Designing a nanobody against an actinomycete response regulator

The site on this target, a response regulator transcription factor from Actinomycetes, posed a problem of mixed chemistry. Greasy side chains, including the target's Leu11, Leu12 and Phe31, lay among charged ones, including its Arg8, Arg15, Glu16 and Lys67. A binder had to cover the former without stranding the latter away from water or a partner. All structures and binding effects here were computed predictions, not experimental measurements.

Target sequence: MEVVHLTRTELLVLRELTTGQTLAKVAGTTFTSVNTIKTHVRSIYRKLGVGSRAEAIARARELRLLK

Starting nanobody sequence: QVQLAESGGGLVQAGGSLRLSCAASGRTSDIFDMGWFRQAPGKERDFVAGISEDGSSTYYADSVKGRFTITRDNYKNTLYLQMDSLKPEDTAVYYCKGYWFDRRRGIVEAVWGQGTLVTVSS

Here is the predicted structure of the unmutated complex.
């Protein structure tokens, strides 16, 4: 059985993805660059087995990685 | 739980300075990255400045670089924003934000203060 483990930084980024903001805005709100955010987003999607923000949020809630 | 409270806002003339404070209370050991945001009337809340947990990395919006300085005192659990060379366009409600890691649930939460008004007159 696979266990999904997100880092503290990935959890922070995931939290901000729920706001509906662009990745540029998310980068500002998470105190980093757009390129760094894109890297985290790719890692989150890979770990969750999804291909979109909507899927990532839904899967994360199923796994209790979001409220 | 973690609570954030801003103070230090007020009325200042263009070219002047203010220092904002954001006091954290509650389970403050689980706060990591913190930052300042502002919201002018009729506009979206915009990023101003951010600082890493240990204070070693800072990030600023282009509009405030060279004028604003973010610092934190982890002993006092307080975040600061020194605002110099203030302009009328800096008029906004300034909000403190922190990221809090809930160790029990394994999730990150964003925590916001109530805001403090800064008015810069010409």
């Amino acid at each position: 059985m696979e266990v999904v483990h997100l880092t503290r930084t990935e959890l922070l980024v995931l939290r901000e993805l729920t706001t509906g903001q662009t990745l540029a805005k998310v980068a500002g709100t998470t105190f980093t660059s757009v390129n760094t955010i894109k890297t985290h987003v790719r890692s989150i999607y890979r770990k969750l087995g999804v291909g979109s923000r909507a899927e990532a949020i839904a899967r994360a809630r199923e796994l209790r990685l979001l409220k | 739980q973690v609570q954030l409270a801003e103070s230090g806002g007020g009325l200042v003339q263009a070219g002047g300075s203010l220092r904002l404070s954001c006091a954290a209370s509650g389970r403050t050991s689980d706060i990591f990255d913190m930052g300042w945001f502002r919201q002018a009337p009729g506009k979206e809340r915009d990023f101003v400045a951010g600082i890493s947990e240990d204070g070693s990395s800072t990030y600023y919006a282009d509009s405030v670089k060279g004028r604003f300085t973010i610092t934190r005192d982890n002993y006092k659990n307080t975040l600061y924003l020194q605002m110099d060379s203030l302009k009328p366009e800096d008029t906004a409600v300034y909000y403190c934000k922190g990221y809090w890691f809930d160790r029990r649930r394994g999730i990150v939460e964003a925590v916001w203060g109530q805001g403090t008004l800064v008015t810069v007159s010409s």

Residues are numbered sequentially along each chain, not by an antibody scheme. Every swap was in the binder, whose binding loops are called CDR1, CDR2 and CDR3, and each variant was built on the best design so far.

1. The first variant put serine in place of Ile31 in CDR1 and proline in place of Ala110 in CDR3. Ile31 had no steady target contact, and Ala110 grazed the target's Arg15 and Glu16. Predicted binding trailed that of the starting design. No reliable pose emerged, so there were no new contacts to explain the loss.

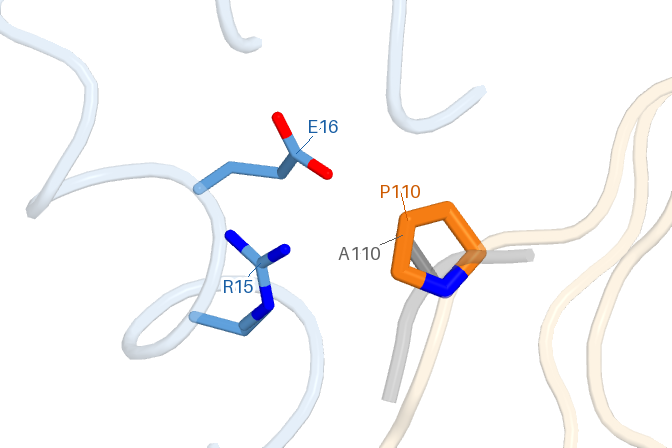
Proline in place of Ala110 is shown near the target's Arg15 and Glu16, with the old side chain gray, the new one orange and target residues blue. In every panel, a dashed line is a polar contact in that particular model; the discussion ignores those that don't recur across predictions.

2. Histidine went in place of Val108, which rested on the target's Leu11 and Leu12, and leucine in place of Ala110, beside its Arg15 and Glu16. Given these swaps, modelled binding dropped, and the pose was uncertain. A polar ring may have suited the leucines less well than valine did, though the second swap could also have been responsible.

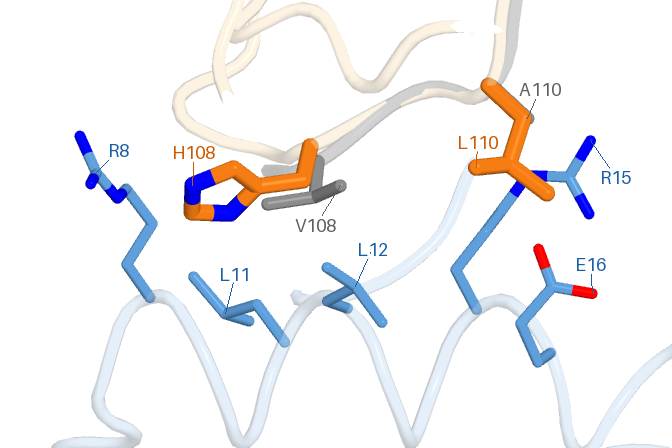
Histidine at 108 and leucine at 110 are overlaid on the earlier pose, with the target's Arg8, Leu11, Leu12, Arg15 and Glu16.

3. Tryptophan was tried in place of both Met34, a CDR1 residue brushing the target's Phe31, and Ala110, near its Arg15 and Glu16. The computed result was a loss of binding relative to the starting design. The complex could not be placed confidently, perhaps because either position lacked room for so large a ring.

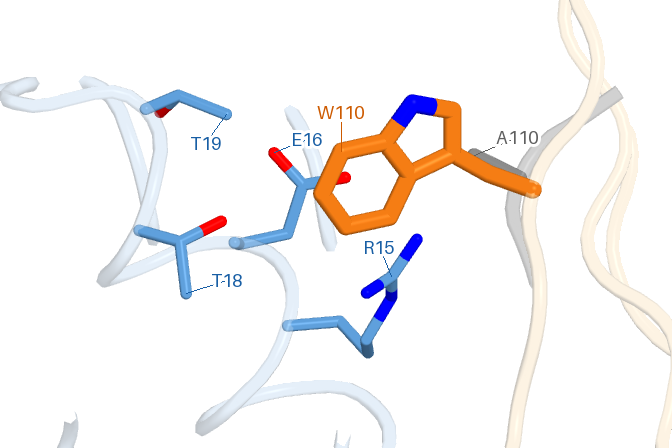
Tryptophan in place of Ala110 is shown with the target's Arg15, Glu16, Thr18 and Thr19.

4. This variant combined serine in place of the non-contacting Ile31 with phenylalanine in place of Tyr99 and tyrosine in place of Phe101, both in CDR3. Tyr99 lay against the target's Leu12, Glu16 and Phe31, hydrogen bonding to its Glu16 and Thr29 backbone, while Phe101 met its Arg8 and Leu11. As a result of the swaps, predicted affinity decreased. Without a dependable pose, the cause remained open.

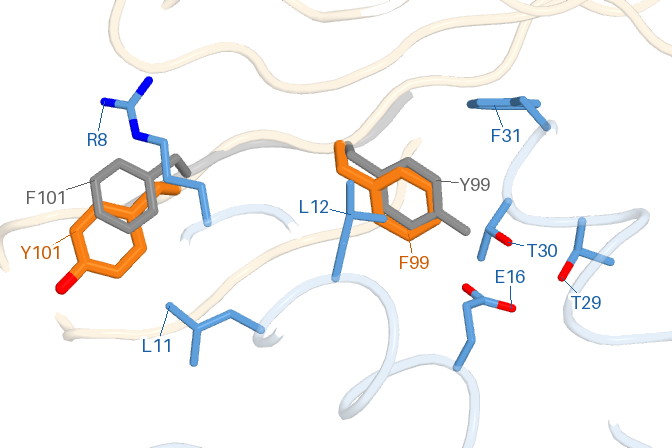
Phenylalanine at 99 and tyrosine at 101 are shown with the target's Arg8, Leu11, Leu12, Glu16, Thr29, Thr30 and Phe31.

5. Leucine went in place of Phe32, phenylalanine in place of Tyr99 and proline in place of Ala110. Phe32, in CDR1, touched the target's Arg8 and Leu12, Tyr99 made the packing and hydrogen bonds just described, and Ala110 skimmed the target's Arg15 and Glu16. With these applied, binding was expected to go up greatly, and this became the best design so far.

Leu32 kept contact with the target's Arg8, and Pro110 settled against its Arg15. Phe99 gave up the hydrogen bonds but nestled among the target's Leu12, Glu16, Thr29, Thr30 and Phe31. The binder's Lys97 and Ile107 gained packing on the target's Phe31 and Leu66, respectively. Closer packing plausibly outweighed the costs: the binder's Glu53 and Glu109 lost salt bridges to the target's Arg8 and Lys67, and its Arg103 approached the like-charged Arg8. No single swap could be credited, and Phe99 and Pro110 had each appeared in a losing variant.

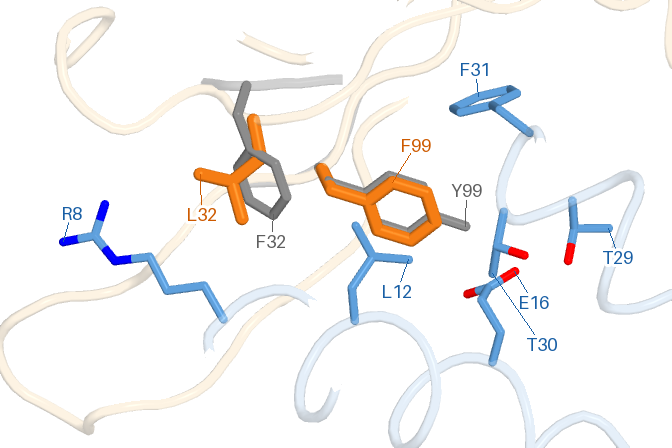
Phenylalanine at 99 and leucine at 32 are shown with the target's Arg8, Leu12, Glu16, Thr29, Thr30 and Phe31.

6. Within CDR3, phenylalanine went in place of Trp100, tyrosine in place of Phe101 and aspartate in place of Glu109. Trp100 had no steady contact, Phe101 now touched only the target's Arg8, and Glu109 formed a salt bridge with its Arg15 and lay along its Lys67. Predicted binding fell short of the best design so far. Phe100 made no steady contact either, and Tyr101 added the target's Leu11. Asp109 kept the bridge but lost the packing on Lys67, possibly because of its shorter reach.

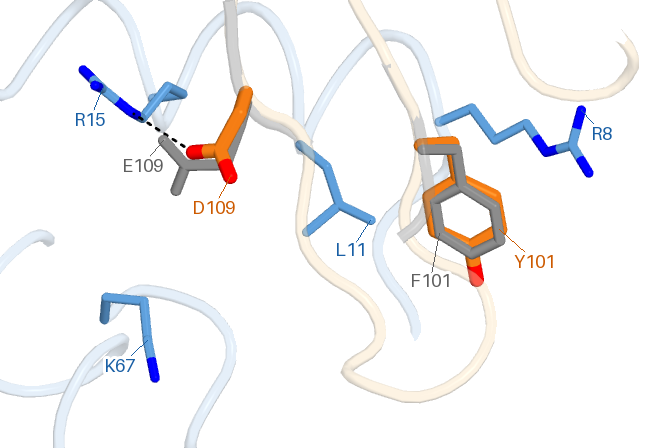
Aspartate at 109 and tyrosine at 101 are shown with the target's Arg8, Leu11, Arg15 and Lys67.

7. Phenylalanine went in place of Met34, at the edge of the target's Phe31, and tyrosine in place of Arg103, a CDR3 residue near its Arg8. Given this pair, modelled binding dropped sharply, and no trustworthy pose remained. Removing a charge repulsion should help in principle, so a ring at 34 was again a suspect, though an unproven one.

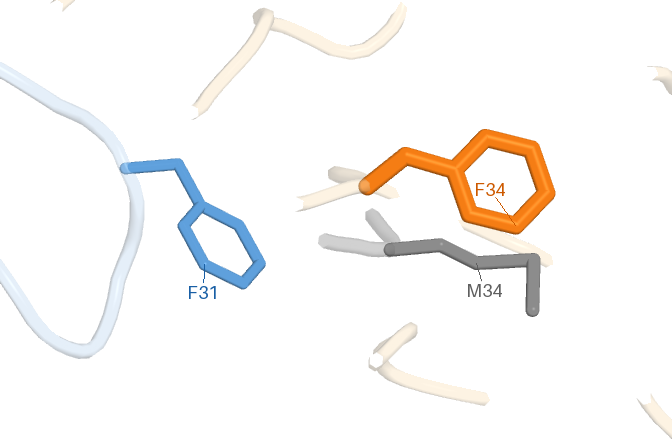
Phenylalanine in place of Met34 is shown with the target's Phe31.

8. Next came tyrosine in place of Met34, which brushed the target's Phe31, and aspartate in place of Pro110, which leaned on its Arg15. The computed result was a large loss of binding, with no settled pose. Aspartate might have paired with Arg15, but the target's Glu16 was nearby to repel it. Every aromatic tried at 34 had also accompanied a loss, suggesting crowding.

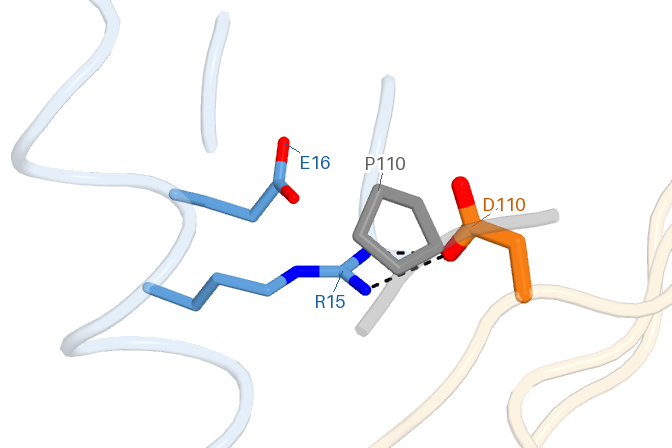
Aspartate in place of Pro110 is shown with the target's Arg15 and Glu16.

9. Arginine went in place of Lys97 and serine in place of Phe99. Lys97, in CDR3, formed a salt bridge with the target's Glu16, hydrogen bonded to its Thr29 backbone and touched its Phe31; Phe99 packed against those residues and its Leu12 and Thr30. As a result, predicted affinity decreased steeply. The pose was unreliable, but serine probably left a hollow, and arginine may not have reproduced lysine's geometry despite sharing its charge.

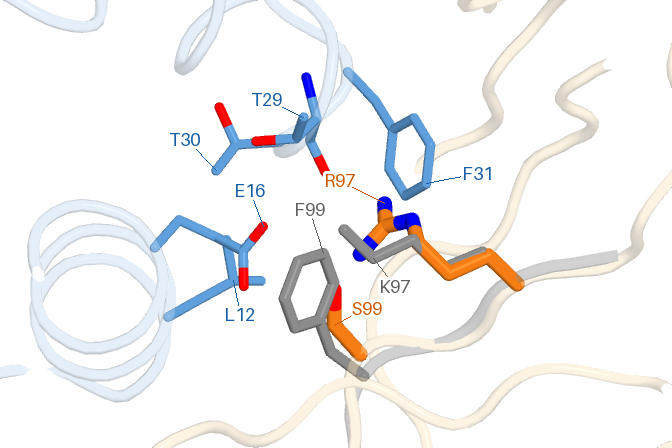
Serine at 99 and arginine at 97 are overlaid on the earlier pose, with the target's Leu12, Glu16, Thr29, Thr30 and Phe31.

10. Tyrosine in place of Phe101 and aspartate in place of Glu109 returned, now with Trp100 unchanged. The old residues touched the target's Arg8, and its Arg15 and Lys67, respectively. With this pair applied, binding was expected to go down. Tyr101 stayed on Arg8, while Asp109 formed salt bridges with Arg15 and Lys67 and packed against the lysine. These contacts did not explain the loss, but the swap at 100 was evidently not required for it.

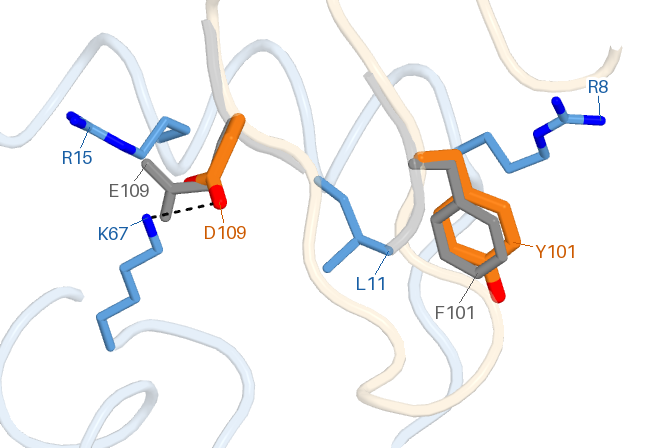
Aspartate at 109 and tyrosine at 101 are shown with the target's Arg8, Leu11, Arg15 and Lys67.

11. Serine went in place of Gly50 in CDR2 and valine in place of Gly106 in CDR3. The glycines lightly touched the target's Phe31 and Leu11, respectively. Predicted binding lagged far behind that of the best design so far, with no convincing pose. Glycine permits close approach and unusual backbone angles, and either swap may have removed that freedom.

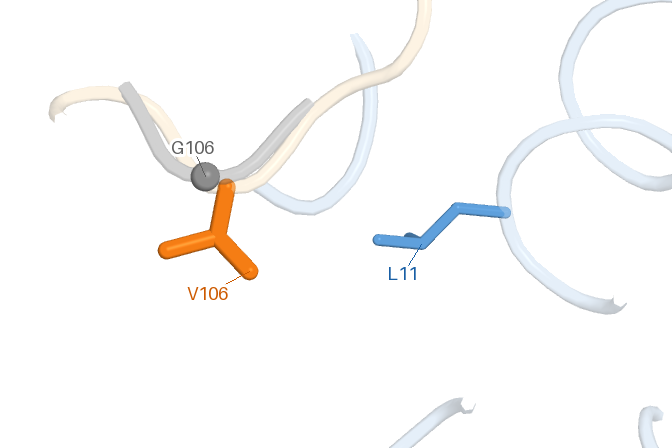
Valine in place of Gly106 is overlaid on the earlier pose, with the target's Leu11.

12. Lysine went in place of Leu32, which touched the target's Arg8, and leucine in place of Phe99, which sat between its Leu12, Glu16 and Thr29 to Phe31. Given these swaps, modelled binding dropped heavily, and the pose was doubtful. Lysine may have been repelled by Arg8, and leucine, although greasy, lacked the ring's broad, flat face.

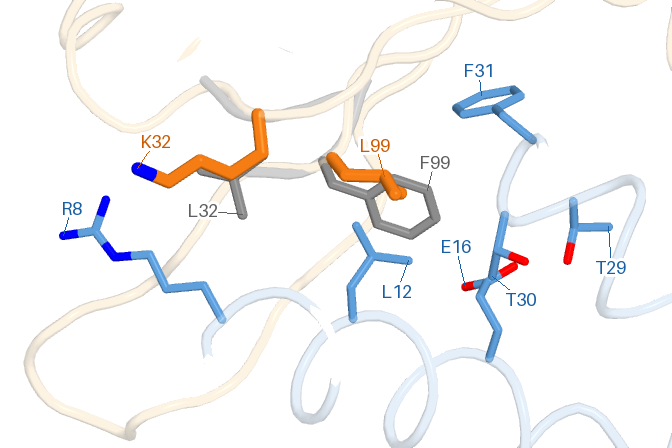
Leucine at 99 and lysine at 32 are overlaid on the earlier pose, with the target's Arg8, Leu12, Glu16, Thr29, Thr30 and Phe31.

13. Aspartate went in place of Tyr59, a CDR2 residue against the target's Phe31 and Thr32, and tryptophan in place of Lys97, the partner of its Glu16, Thr29 and Phe31. The computed result was a large loss of binding. No firm pose was found, but the variant had likely sacrificed both aromatic cover for Phe31 and a countercharge for Glu16.

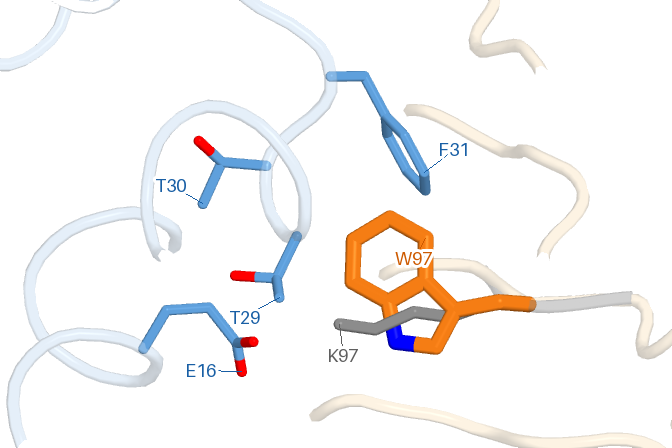
Tryptophan in place of Lys97 is overlaid on the earlier pose, with the target's Glu16, Thr29, Thr30 and Phe31.

14. Serine went in place of Ile31, which had no steady contact, and tyrosine in place of Phe101, which met the target's Arg8. As a result, predicted affinity increased, and this became the best design so far. Ser31 still made no steady contact, while Tyr101 reached the target's Leu11 as well as Arg8. The binder's Asp30 gained a salt bridge to Arg8, and its Leu32 gained the target's Leu12, suggesting that CDR1 had resettled. Both swaps had appeared in losing variants, so their value seemed to depend on the surrounding sequence.

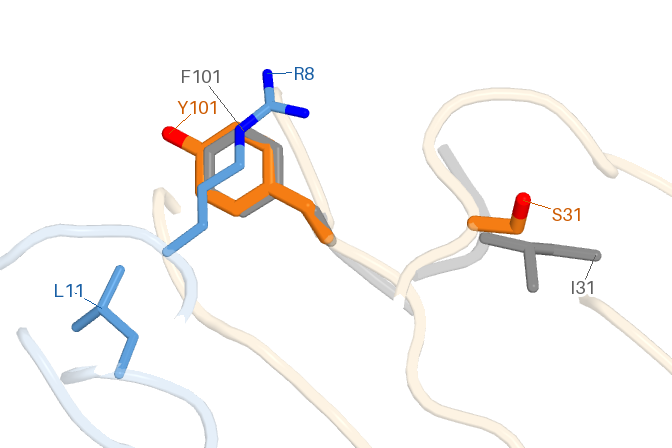
Tyrosine at 101 and serine at 31 are shown with the target's Arg8 and Leu11.

15. Threonine went in place of Tyr59, which lay on the target's Phe31, and valine in place of Phe99, which contacted its Leu12, Glu16, Thr30 and Phe31. With these applied, binding was expected to go down markedly. The pose was uncertain, and the small, branched side chains probably could not cover Phe31 as the rings had.

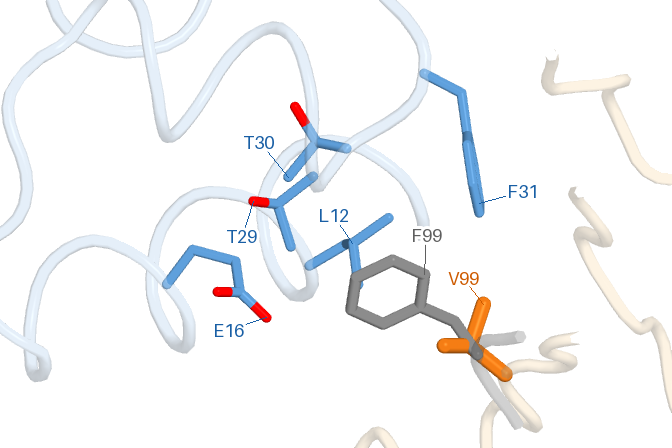
Valine in place of Phe99 is shown with the target's Leu12, Glu16, Thr29, Thr30 and Phe31.

16. Tyrosine went in place of Asp33, a CDR1 residue against the target's Leu12 and Phe31, and glycine in place of Arg103, near its Arg8. Predicted binding trailed far behind that of the best design so far, without a credible pose. Tyrosine may have been too bulky, or glycine may have loosened CDR3.

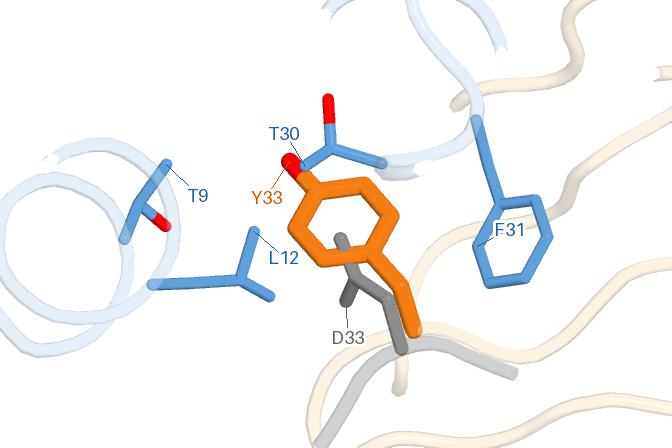
Tyrosine in place of Asp33 is shown with the target's Thr9, Leu12, Thr30 and Phe31.

17. Glycine went in place of Thr28, a CDR1 residue without steady contact, while tyrosine in place of Phe99 and alanine in place of Pro110 restored two starting residues. Phe99 touched the target's Leu12, Glu16, Thr30 and Phe31, and Pro110 its Arg15. Given these swaps, modelled binding dropped greatly, and no reliable pose emerged. This supported a role for Phe99, Pro110 or both, although the glycine could have contributed.

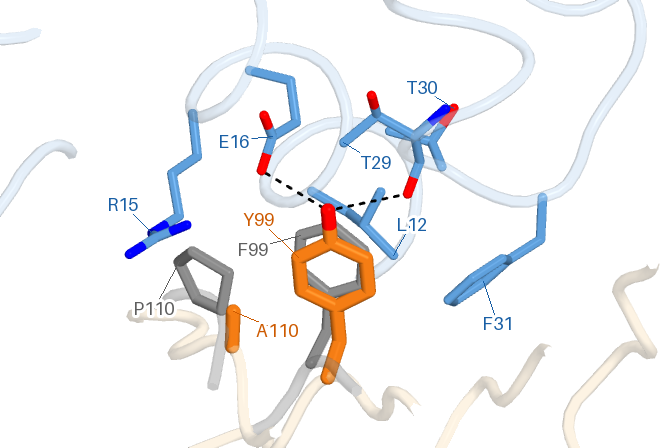
Tyrosine at 99 and alanine at 110 are shown with the target's Leu12, Arg15, Glu16, Thr29, Thr30 and Phe31.

18. Serine went in place of the non-contacting Thr28 and proline in place of Asp33, which lay against the target's Leu12 and Phe31. The computed result was a gain in binding, and both swaps were kept. Ser28 made no steady contact, and Pro33 touched the same residues that aspartate had. A compact, uncharged ring plausibly suited that greasy spot and stiffened the loop, though its effect was not isolated. The gain came even as the binder's Leu32, Phe37 and Tyr101 lost packing on the target's Arg8, Gly28 and Leu11, respectively.

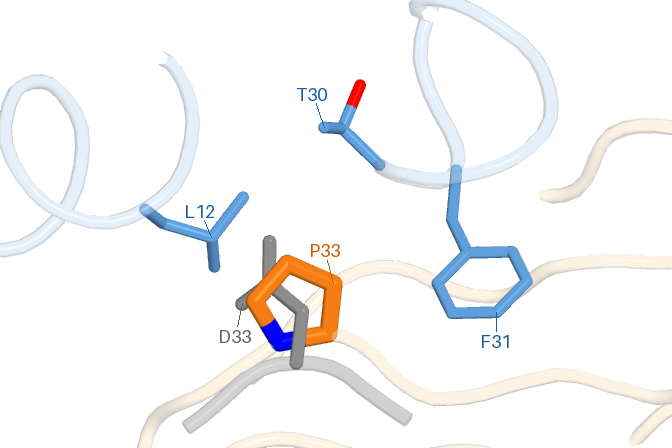
Proline in place of Asp33 is shown with the target's Leu12, Thr30 and Phe31.

That variant was the best overall, with a confidently modelled interface and predicted binding far above the starting design's. It carried the new residues Ser28, Ser31, Leu32, Pro33, Phe99, Tyr101 and Pro110.

Final nanobody sequence: QVQLAESGGGLVQAGGSLRLSCAASGRSSDSLPMGWFRQAPGKERDFVAGISEDGSSTYYADSVKGRFTITRDNYKNTLYLQMDSLKPEDTAVYYCKGFWYDRRRGIVEPVWGQGTLVTVSS

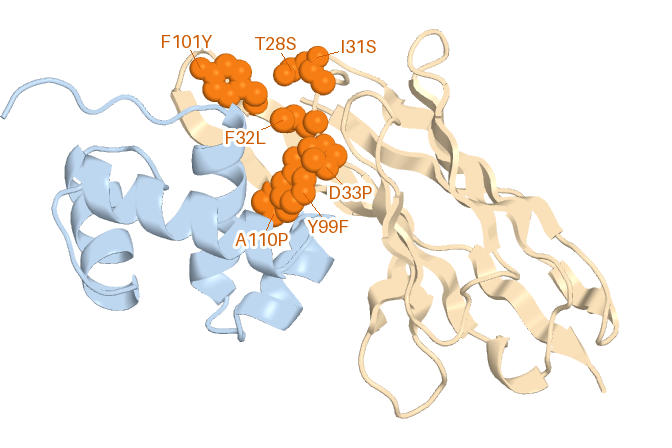
The whole final complex is shown with the target pale blue, the binder pale orange and the side chains that differ from the start as orange spheres.

The predictions favored close, largely nonpolar cover for the target's Phe31 and Leu12. In the binder, that meant phenylalanine at 99 and a compact proline at 33, with Tyr59 and the framework's Phe37 and Phe47 also gathered around Phe31. The binder's Val108 covered the target's Leu11 and Leu12, and its Ile107 lay along the target's Leu65 to Lys67. For the charges, the favored design set Lys97 against the target's Glu16, Glu109 and Pro110 against its Arg15, and Tyr101 against its Arg8.

The predictions disfavored variants with aromatics at 33 or 34, non-aromatic residues at 59 or 99, lysine at 32, histidine at 108, aspartate at 109, bulky or acidic residues at 110, or replacements for Lys97, Arg103 or the glycines at 50 and 106. Because swaps always came in groups, these are combinations to be wary of, and no single residue was shown to be at fault.